The target is a putative pentatricopeptide repeat-containing protein from Pentapetalae.

Target sequence: MTQKGVKPDEVTLLCMLLGYNHSGLVEEGKRIFESMRLHGVFPDRRHYSYMIDLLGRAGQVIEAEELLNQASSTGDSVMWSSLLQSCRIHQTKHVGRRAATKLMDLELEDLSVWLQALNFYSEIGEFETAIYIREVALARKMSGDIALYSHVP

Starting nanobody, numbered sequentially along the chain: QVQLQESGGGLVQAGGSLRLSCAASGRTSNIVKMGWYRQAPGKERELVATIIGPPLENYADSVRGRFTIARDNAKNTVYLQMNSLNPEDTAVYYCNAKSLRSGTTKTDSYWGQGTQVTVSS

In silico complex, binder last:
Amino acid sequence: MTQKGVKPDEVTLLCMLLGYNHSGLVEEGKRIFESMRLHGVFPDRRHYSYMIDLLGRAGQVIEAEELLNQASSTGDSVMWSSLLQSCRIHQTKHVGRRAATKLMDLELEDLSVWLQALNFYSEIGEFETAIYIREVALARKMSGDIALYSHVP
Amino acid sequence: QVQLQESGGGLVQAGGSLRLSCAASGRTSNIVKMGWYRQAPGKERELVATIIGPPLENYADSVRGRFTIARDNAKNTVYLQMNSLNPEDTAVYYCNAKSLRSGTTKTDSYWGQGTQVTVSS
């Protein structure tokens, strides 16, 4: 709180969240995050990111998903990827399926995102879905059709 | 180049059901995602549902549990089953397809002309 000599501003609260995130202090992190409105501070991408990571590592993936949904336009593919990774570690299938699908939908053109989803579905034993993701990803890499929008002269 | 044709819109009483269809034609083999968006008067176009393939479906919170998206790759057609309709569902519904550009990971977006859904109270 006191690192800048000013009562809790955005940077001070960010530093506190970083400390709680690093130490795994989930309830303390939640308390500070919820208090931001009282200090006239709106959470930005960095605050959300630390909270999503903190909650996810603690296995509180439903709460992390809820927070990501509250983040609206601030929530991005990096945060959904963090949630998916937490779901892989804690084997939380329902949240993980939603996170994987959301991530692929947001980053349809990013093959690394498709690999993350592929790994998740493989790890939870849903091999039909994993095979489908792999086949679509391979087709994109090996597509020979160049003329989607144009005609060859 | 992909062409999309919506059908199935119309007037329905609150609590009723409609099924929208969107047929894709042209170079359809590279379509990786299809979906439905809607635009009510004076509002921005918003996502309703998208599908890459079962079970890879994404729904707007406002329609989850009431709407179901399904894709028939053999017919290059996507369907939206809309149940328990209410007046807030009134909008022009647009079909969207994302198609892979050959030799890249990039996609191109294609839109239909839209179909009107009107839910009366």
């Amino acid at each position: 709180m006191t690192q800048k000599g000013v009562k809790p501003d955005e940077v001070t609260l960010l530093c506190m969240l970083l400390g709680y995130n690093h130490s795994g202090l989930v309830e303390e992190g939640k308390r500070i995050f919820e208090s931001m409105r009282l200090h006239g501070v709106f959470p930005d991408r960095r605050h959300y990111s630390y909270m999503i990571d903190l909650l996810g590592r603690a296995g509180q993936v439903i709460e992390a998903e809820e927070l990501l949904n509250q983040a609206s336009s601030t929530g991005d593919s990096v945060m959904w990827s963090s949630l998916l990774q937490s779901c892989r570690i804690h084997q939380t299938k329902h949240v993980g399926r939603r996170a994987a699908t959301k991530l692929m939908d947001l980053e349809l053109e990013d093959l690394s995102v498709w690999l993350q989803a592929l790994n998740f579905y493989s790890e939870i034993g849903e091999f039909e879905t994993a095979i489908y993701i792999r086949e679509v990803a391979l087709a994109r890499k090996m597509s020979g059709d160049i003329a989607l929008y144009s005609h060859v002269p | 180049q992909v062409q999309l044709q919506e059908s199935g819109g119309g007037l329905v009483q609150a609590g009723g059901s409609l099924r929208l269809s969107c047929a894709a034609s042209g170079r359809t083999s590279n379509i990786v995602k299809m979906g439905w968006y809607r635009q009510a008067p004076g509002k921005e176009r918003e996502l309703v549902a998208t599908i890459i393939g079962p079970p890879l479906e994404n729904y707007a919170d406002s329609v989850r549990g009431r709407f179901t998206i399904a894709r028939d790759n053999a017919k290059n057609t996507v369907y939206l089953q809309m149940n328990s309709l209410n007046p807030e569902d009134t909008a022009v519904y647009y079909c969207n397809a994302k198609s892979l550009r050959s030799g890249t990971t990039k996609t191109d977006s294609y839109w239909g002309q839209g179909t009107q859904v009107t839910v009366s109270s």

All structures and outcomes here are computed rather than measured, with each effect judged by comparing predicted interfaces.

## Step 1: position 32

What does alanine in place of the binder's Val32, in CDR1, do?

The change is predicted to be deleterious, so valine stays. Both residues rest against the target's Leu108, but with alanine the binder shifts, and its Lys33 and Ile52 pick up contacts with the target's Asp105 backbone and Met104. These apparently do not make up for having less nonpolar surface to cover the leucine.

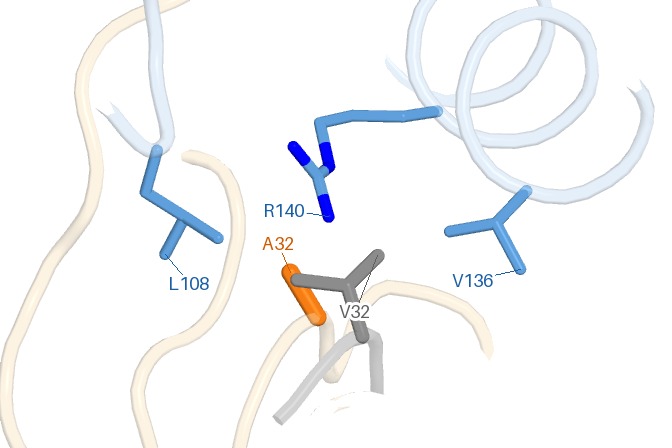
Alanine (orange) in place of Val32 (gray), with the target's Leu108, Val136 and Arg140 in blue. These views use one predicted model apiece and draw its polar contacts as dashes; only those that persist from model to model count as bonds in the text.

## Step 2: position 52

How does the binder fare with proline in place of Ile52, in CDR2?

Predicted binding is greatly reduced, and isoleucine is kept. Ile52 lies against the target's Leu108 and Trp114, and its backbone hydrogen-bonds to the target's Tyr132. The proline variant cannot be placed reliably, so its contacts are unknown. Proline's short ring and restricted backbone may both spoil the fit of the loop.

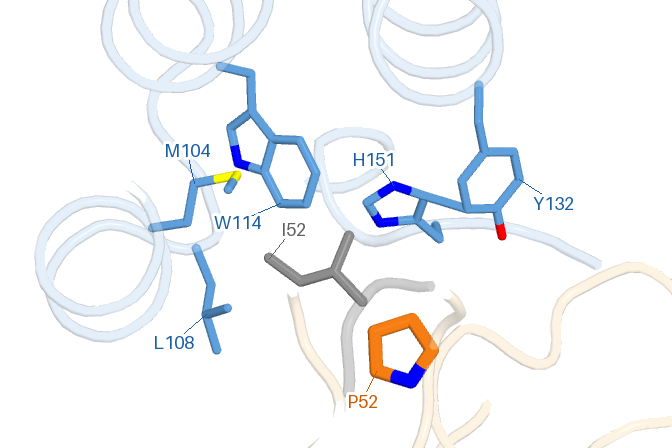
Proline in place of Ile52, shown with the target's Leu108, Trp114 and Tyr132.

## Step 3: position 27

What follows from tyrosine in place of the binder's Arg27, in CDR1?

This change is predicted to be neutral and is not adopted. Arginine forms a salt bridge with the target's Asp145, whereas tyrosine finds no lasting partner. The bridge seems to contribute little, as is common for charge pairs exposed to water.

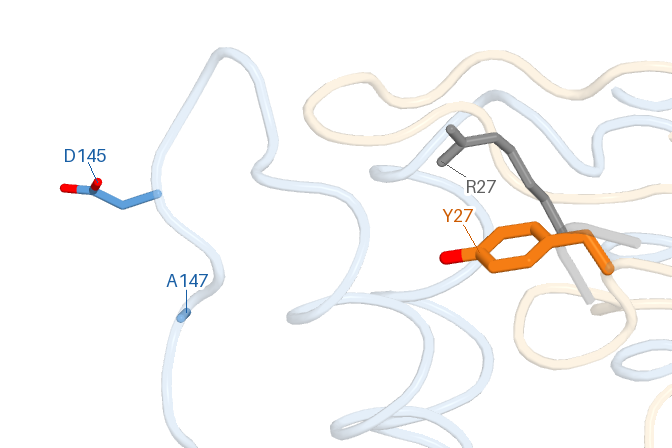
Tyrosine in place of Arg27, shown with the target's Asp145 and Ala147.

## Step 4: position 105

What is the effect of serine in place of the binder's Thr105, in CDR3?

Predicted binding is essentially unchanged, and threonine remains. Thr105 hydrogen-bonds to the backbone of the target's Glu109 and touches its Leu111. Serine, one methyl group smaller, loses both contacts but keeps a backbone hydrogen bond to the target's Arg140. The two lost contacts therefore appear dispensable.

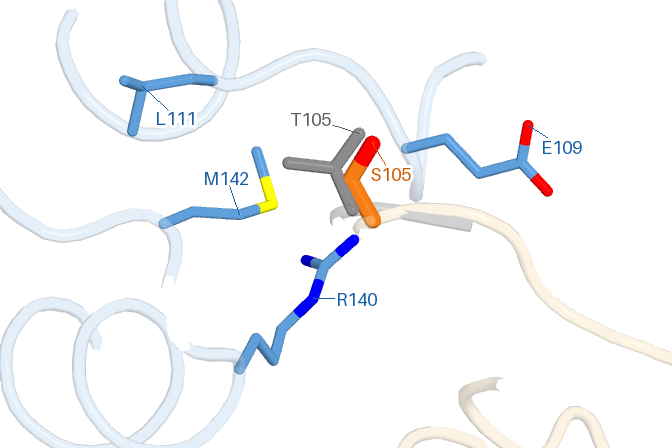
Serine in place of Thr105, shown with the target's Glu109, Leu111 and Arg140.

## Step 5: position 100

What happens with tyrosine in place of the binder's Leu100, in CDR3?

The change is predicted to be beneficial, and this becomes the best design so far. Leucine only leans on the target's Arg140. Tyrosine keeps that contact and adds hydrogen bonds to Arg140 and to the backbone of the target's Leu108. A ring tipped with a hydroxyl probably suits this partly polar site, enough to outweigh the backbone bond to Arg140 that the binder's Thr105 loses as the pose adjusts.

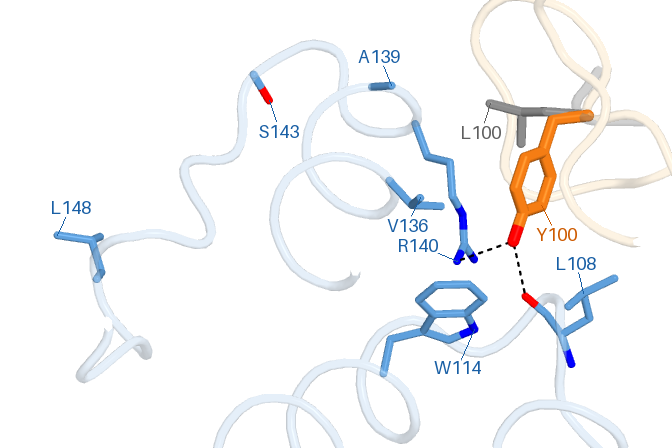
Tyrosine in place of Leu100, shown with the target's Leu108, Trp114 and Arg140.

## Step 6: position 107

With Tyr100 carried forward, what does leucine in place of the binder's Thr107, in CDR3, do?

Predicted binding is reduced, so threonine is retained. Thr107 sits against the target's Glu109 and hydrogen-bonds to it through both backbone and side chain. Leucine preserves the backbone bond and the packing, and also reaches the target's Leu108, but it has no hydroxyl. The missing side-chain bond is the likely cost.

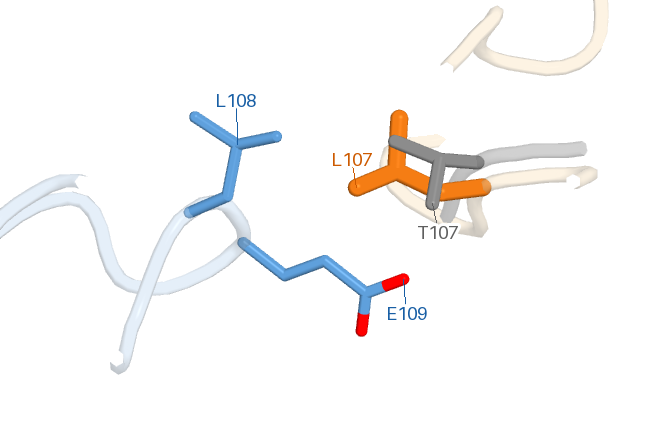
Leucine in place of Thr107, beside the target's Leu108 and Glu109.

## Step 7: position 103

How does leucine in place of the binder's Gly103, also in CDR3, compare?

The prediction is neutral, and glycine stays. Glycine makes no consistent contact with the target, and leucine only grazes the target's Arg140 and Ser143. A nonpolar side chain presumably needs to be buried more fully than this to help.

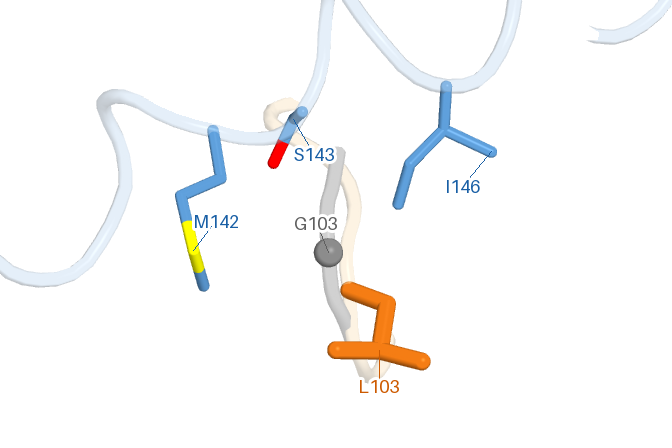
Leucine in place of Gly103, shown with the target's Met142, Ser143 and Ile146.

## Step 8: position 107

What comes of tyrosine in place of the binder's Thr107?

It is predicted to be deleterious and is set aside. Like leucine, tyrosine touches the target's Leu108 and Glu109 and keeps the backbone bond, but loses the side-chain bond to Glu109. Its hydroxyl probably sits too far out to stand in for threonine's. The binder's Lys33 and Ile52 also lose contact with Leu108, which suggests that the ring disturbs neighboring packing.

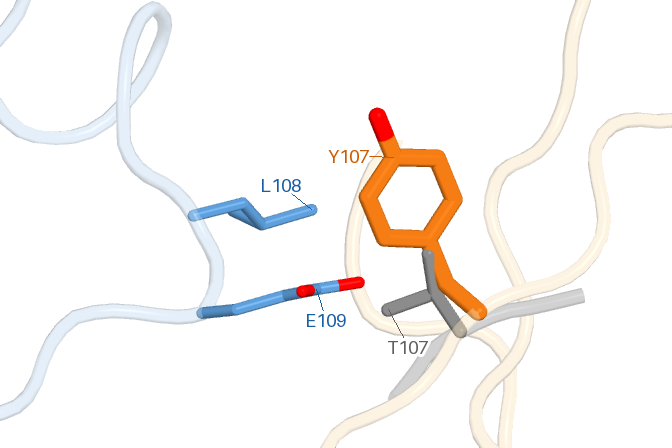
Tyrosine in place of Thr107, beside the target's Leu108 and Glu109.

## Step 9: position 53

What does phenylalanine in place of the binder's Gly53, in CDR2, do?

It leaves predicted binding about the same, so glycine is kept. Glycine just brushes the target's Tyr132, while phenylalanine settles against both Tyr132 and Ile133. However, the binder's Ile52 loses its contact with the target's Trp114 and its backbone bond to Tyr132, and the binder's Leu56 also parts from Tyr132. The gains and losses seem to cancel.

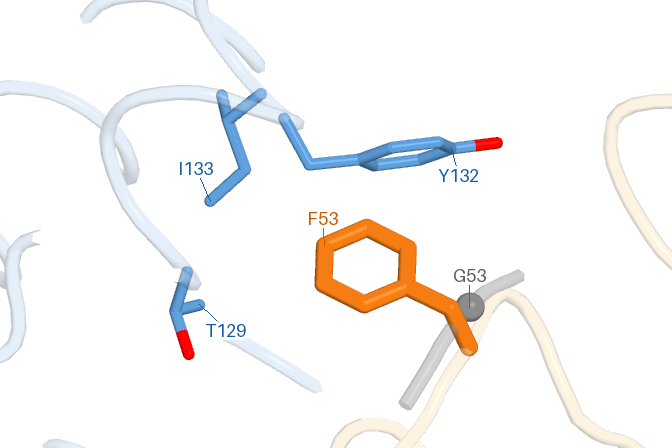
Phenylalanine in place of Gly53, shown with the target's Thr129, Tyr132 and Ile133.

## Step 10: position 107

How does the design respond to glycine in place of the binder's Thr107?

The change is predicted to be strongly deleterious, and threonine stays. Glycine has no stable contact with the target, giving up the packing and both hydrogen bonds to Glu109. Other contacts rearrange: the binder's Tyr100 trades its bond to the target's Leu108 backbone for one to Glu109, and the binder's Ile52 leaves the target's Trp114. Leucine and tyrosine at least keep the backbone bond and packing, which may explain their smaller penalties.

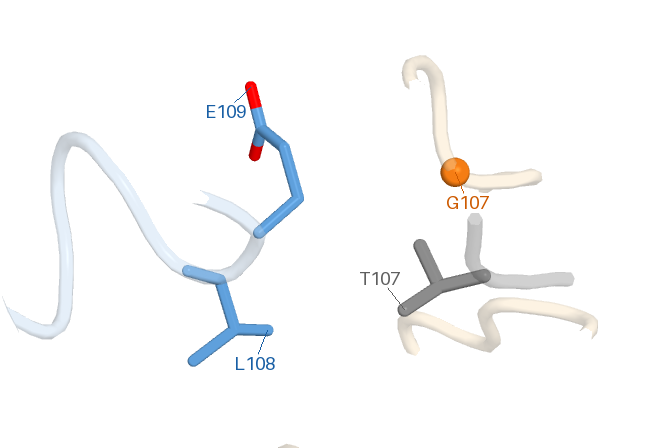
Glycine in place of Thr107, beside the target's Leu108 and Glu109.

## Step 11: position 52

What is the result of tyrosine in place of the binder's Ile52?

Predicted binding is reduced, and isoleucine remains. Tyrosine keeps isoleucine's contacts with the target's Leu108, Trp114 and Tyr132, reaches Thr101 and Met104, and adds hydrogen bonds to Asp105 and the Met104 backbone. Among the shifts nearby, the binder's Lys33 loses the target's Leu108, and its Leu56 loses Met104. The contacts alone do not explain the outcome, though the large ring may crowd a space that fits isoleucine.

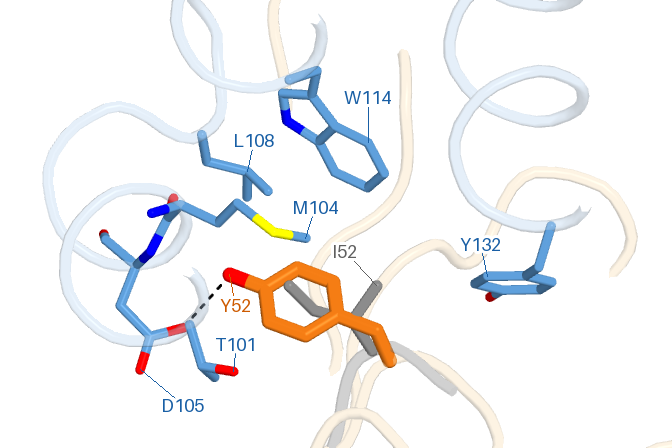
Tyrosine in place of Ile52, shown with the target's Met104, Asp105, Leu108, Trp114 and Tyr132.

## Step 12: position 56

What happens with tyrosine in place of the binder's Leu56, in CDR2?

Predicted binding is sharply reduced, so leucine is retained. Leu56 nestles among the target's Met104, Tyr121, Tyr132 and Ile133, a largely hydrophobic pocket. With tyrosine, no trustworthy arrangement of the complex emerges, leaving the cause uncertain. The pocket may be too tight for a longer, rigid side chain with a polar tip.

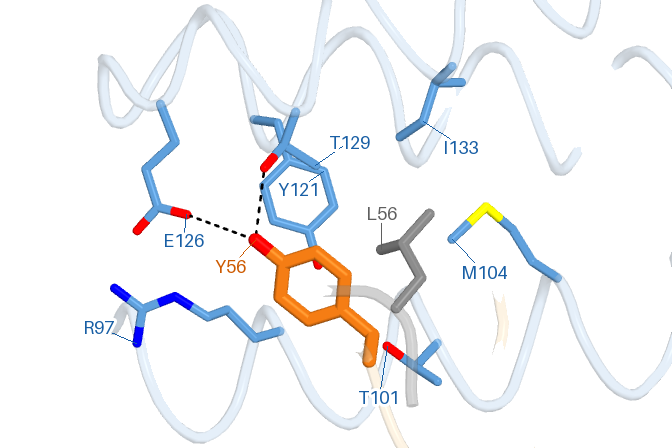
Tyrosine in place of Leu56, shown with the target's Met104, Tyr121 and Ile133.

## Step 13: position 55

How does the binder fare with methionine in place of Pro55, in CDR2?

Predicted binding is improved, making this the best design so far. Proline touches the target's Thr129, whereas methionine lies against its Tyr132. The backbone hydrogen bond to Tyr132 passes from the binder's Ile52 to Gly53, and the binder's Pro54 now meets that tyrosine too. Methionine's flexible, sulfur-containing side chain suits aromatic rings, and removing proline may let the loop settle more closely around this one.

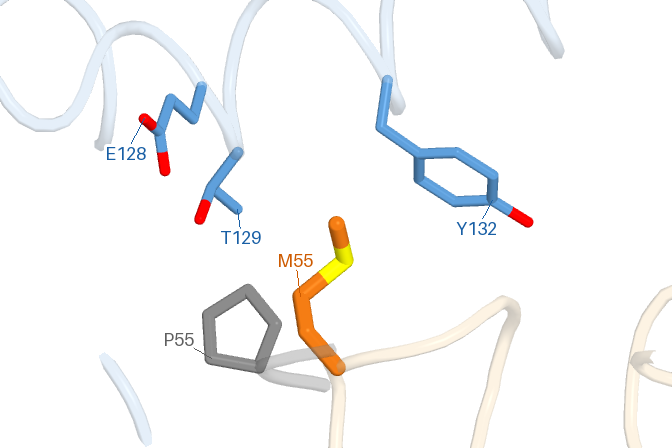
Methionine in place of Pro55, shown with the target's Glu128, Thr129 and Tyr132.

## Step 14: position 106

With Tyr100 and Met55 carried forward, what does arginine in place of the binder's Lys106, in CDR3, do?

This is predicted to be neutral, and lysine stays. In the best design so far, lysine makes only glancing contact with the target's Glu109. Arginine forms a salt bridge with it, but the binder's Thr107 stops packing against that glutamate. The new bridge may be offset by this loss, or may simply be worth little in water.

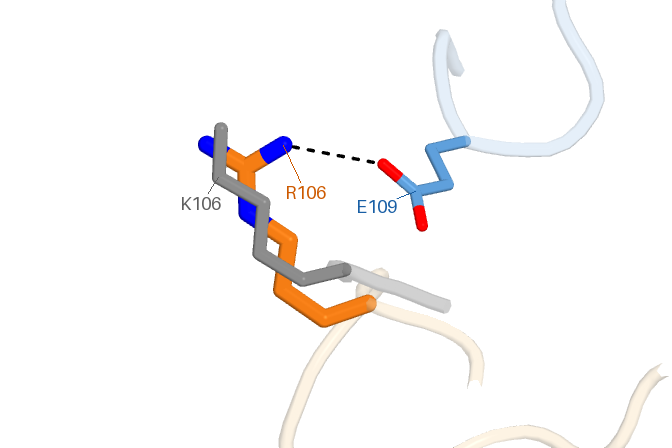
Arginine in place of Lys106, beside the target's Glu109.

## Step 15: position 58

What is the effect of tryptophan in place of the binder's Asn58, in CDR2?

The change is predicted to be beneficial and is kept. Asparagine hydrogen-bonds to the target's Asp105. Tryptophan gives up that bond and spreads across the target's Arg98, Thr101 and Lys102, while the binder's framework Arg64 also comes against Arg98. Arginine and lysine have long nonpolar stems, and covering them with a broad ring probably gains more than the lost bond provides.

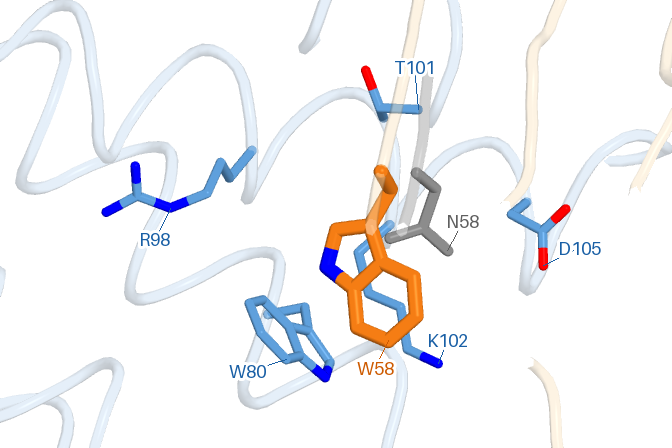
Tryptophan in place of Asn58, shown with the target's Arg98, Thr101, Lys102 and Asp105.

## What the target wants from a binder

The best design overall carries methionine in place of Pro55, tryptophan in place of Asn58 and tyrosine in place of Leu100. Its interface is modelled with confidence, and its predicted binding is greatly improved over the start.

Final sequence: QVQLQESGGGLVQAGGSLRLSCAASGRTSNIVKMGWYRQAPGKERELVATIIGPMLEWYADSVRGRFTIARDNAKNTVYLQMNSLNPEDTAVYYCNAKSYRSGTTKTDSYWGQGTQVTVSS

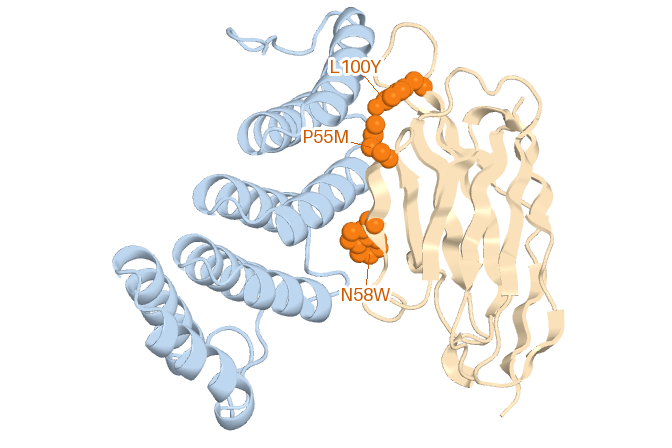
The whole final complex, with the target pale blue, the binder pale orange and the side chains that differ from the start as orange spheres.

The predictions favor aliphatic side chains of moderate size against the target's hydrophobic patch. The binder's Val32 and Ile52 cover the target's Leu108 and Trp114, while its Leu56 fills the pocket of Met104, Tyr121, Tyr132 and Ile133. Around this core, they favor flexible methionine at binder position 55 against the target's Tyr132, tryptophan at 58 over Arg98, Thr101 and Lys102, and tyrosine at 100 between Arg140 and the Leu108 backbone.

At binder position 107 they favor threonine, whose short reach and hydroxyl suit the target's Glu109. The binder's Lys33 and Thr50 supply polar contacts to the target's Asp105, although no step tests them.

The changes tried at binder positions 27, 53, 103, 105 and 106 make little predicted difference, even when a salt bridge comes or goes. The predictions argue against shrinking Val32, putting proline or tyrosine at 52, putting tyrosine at 56, or giving up the side-chain hydrogen bond at 107.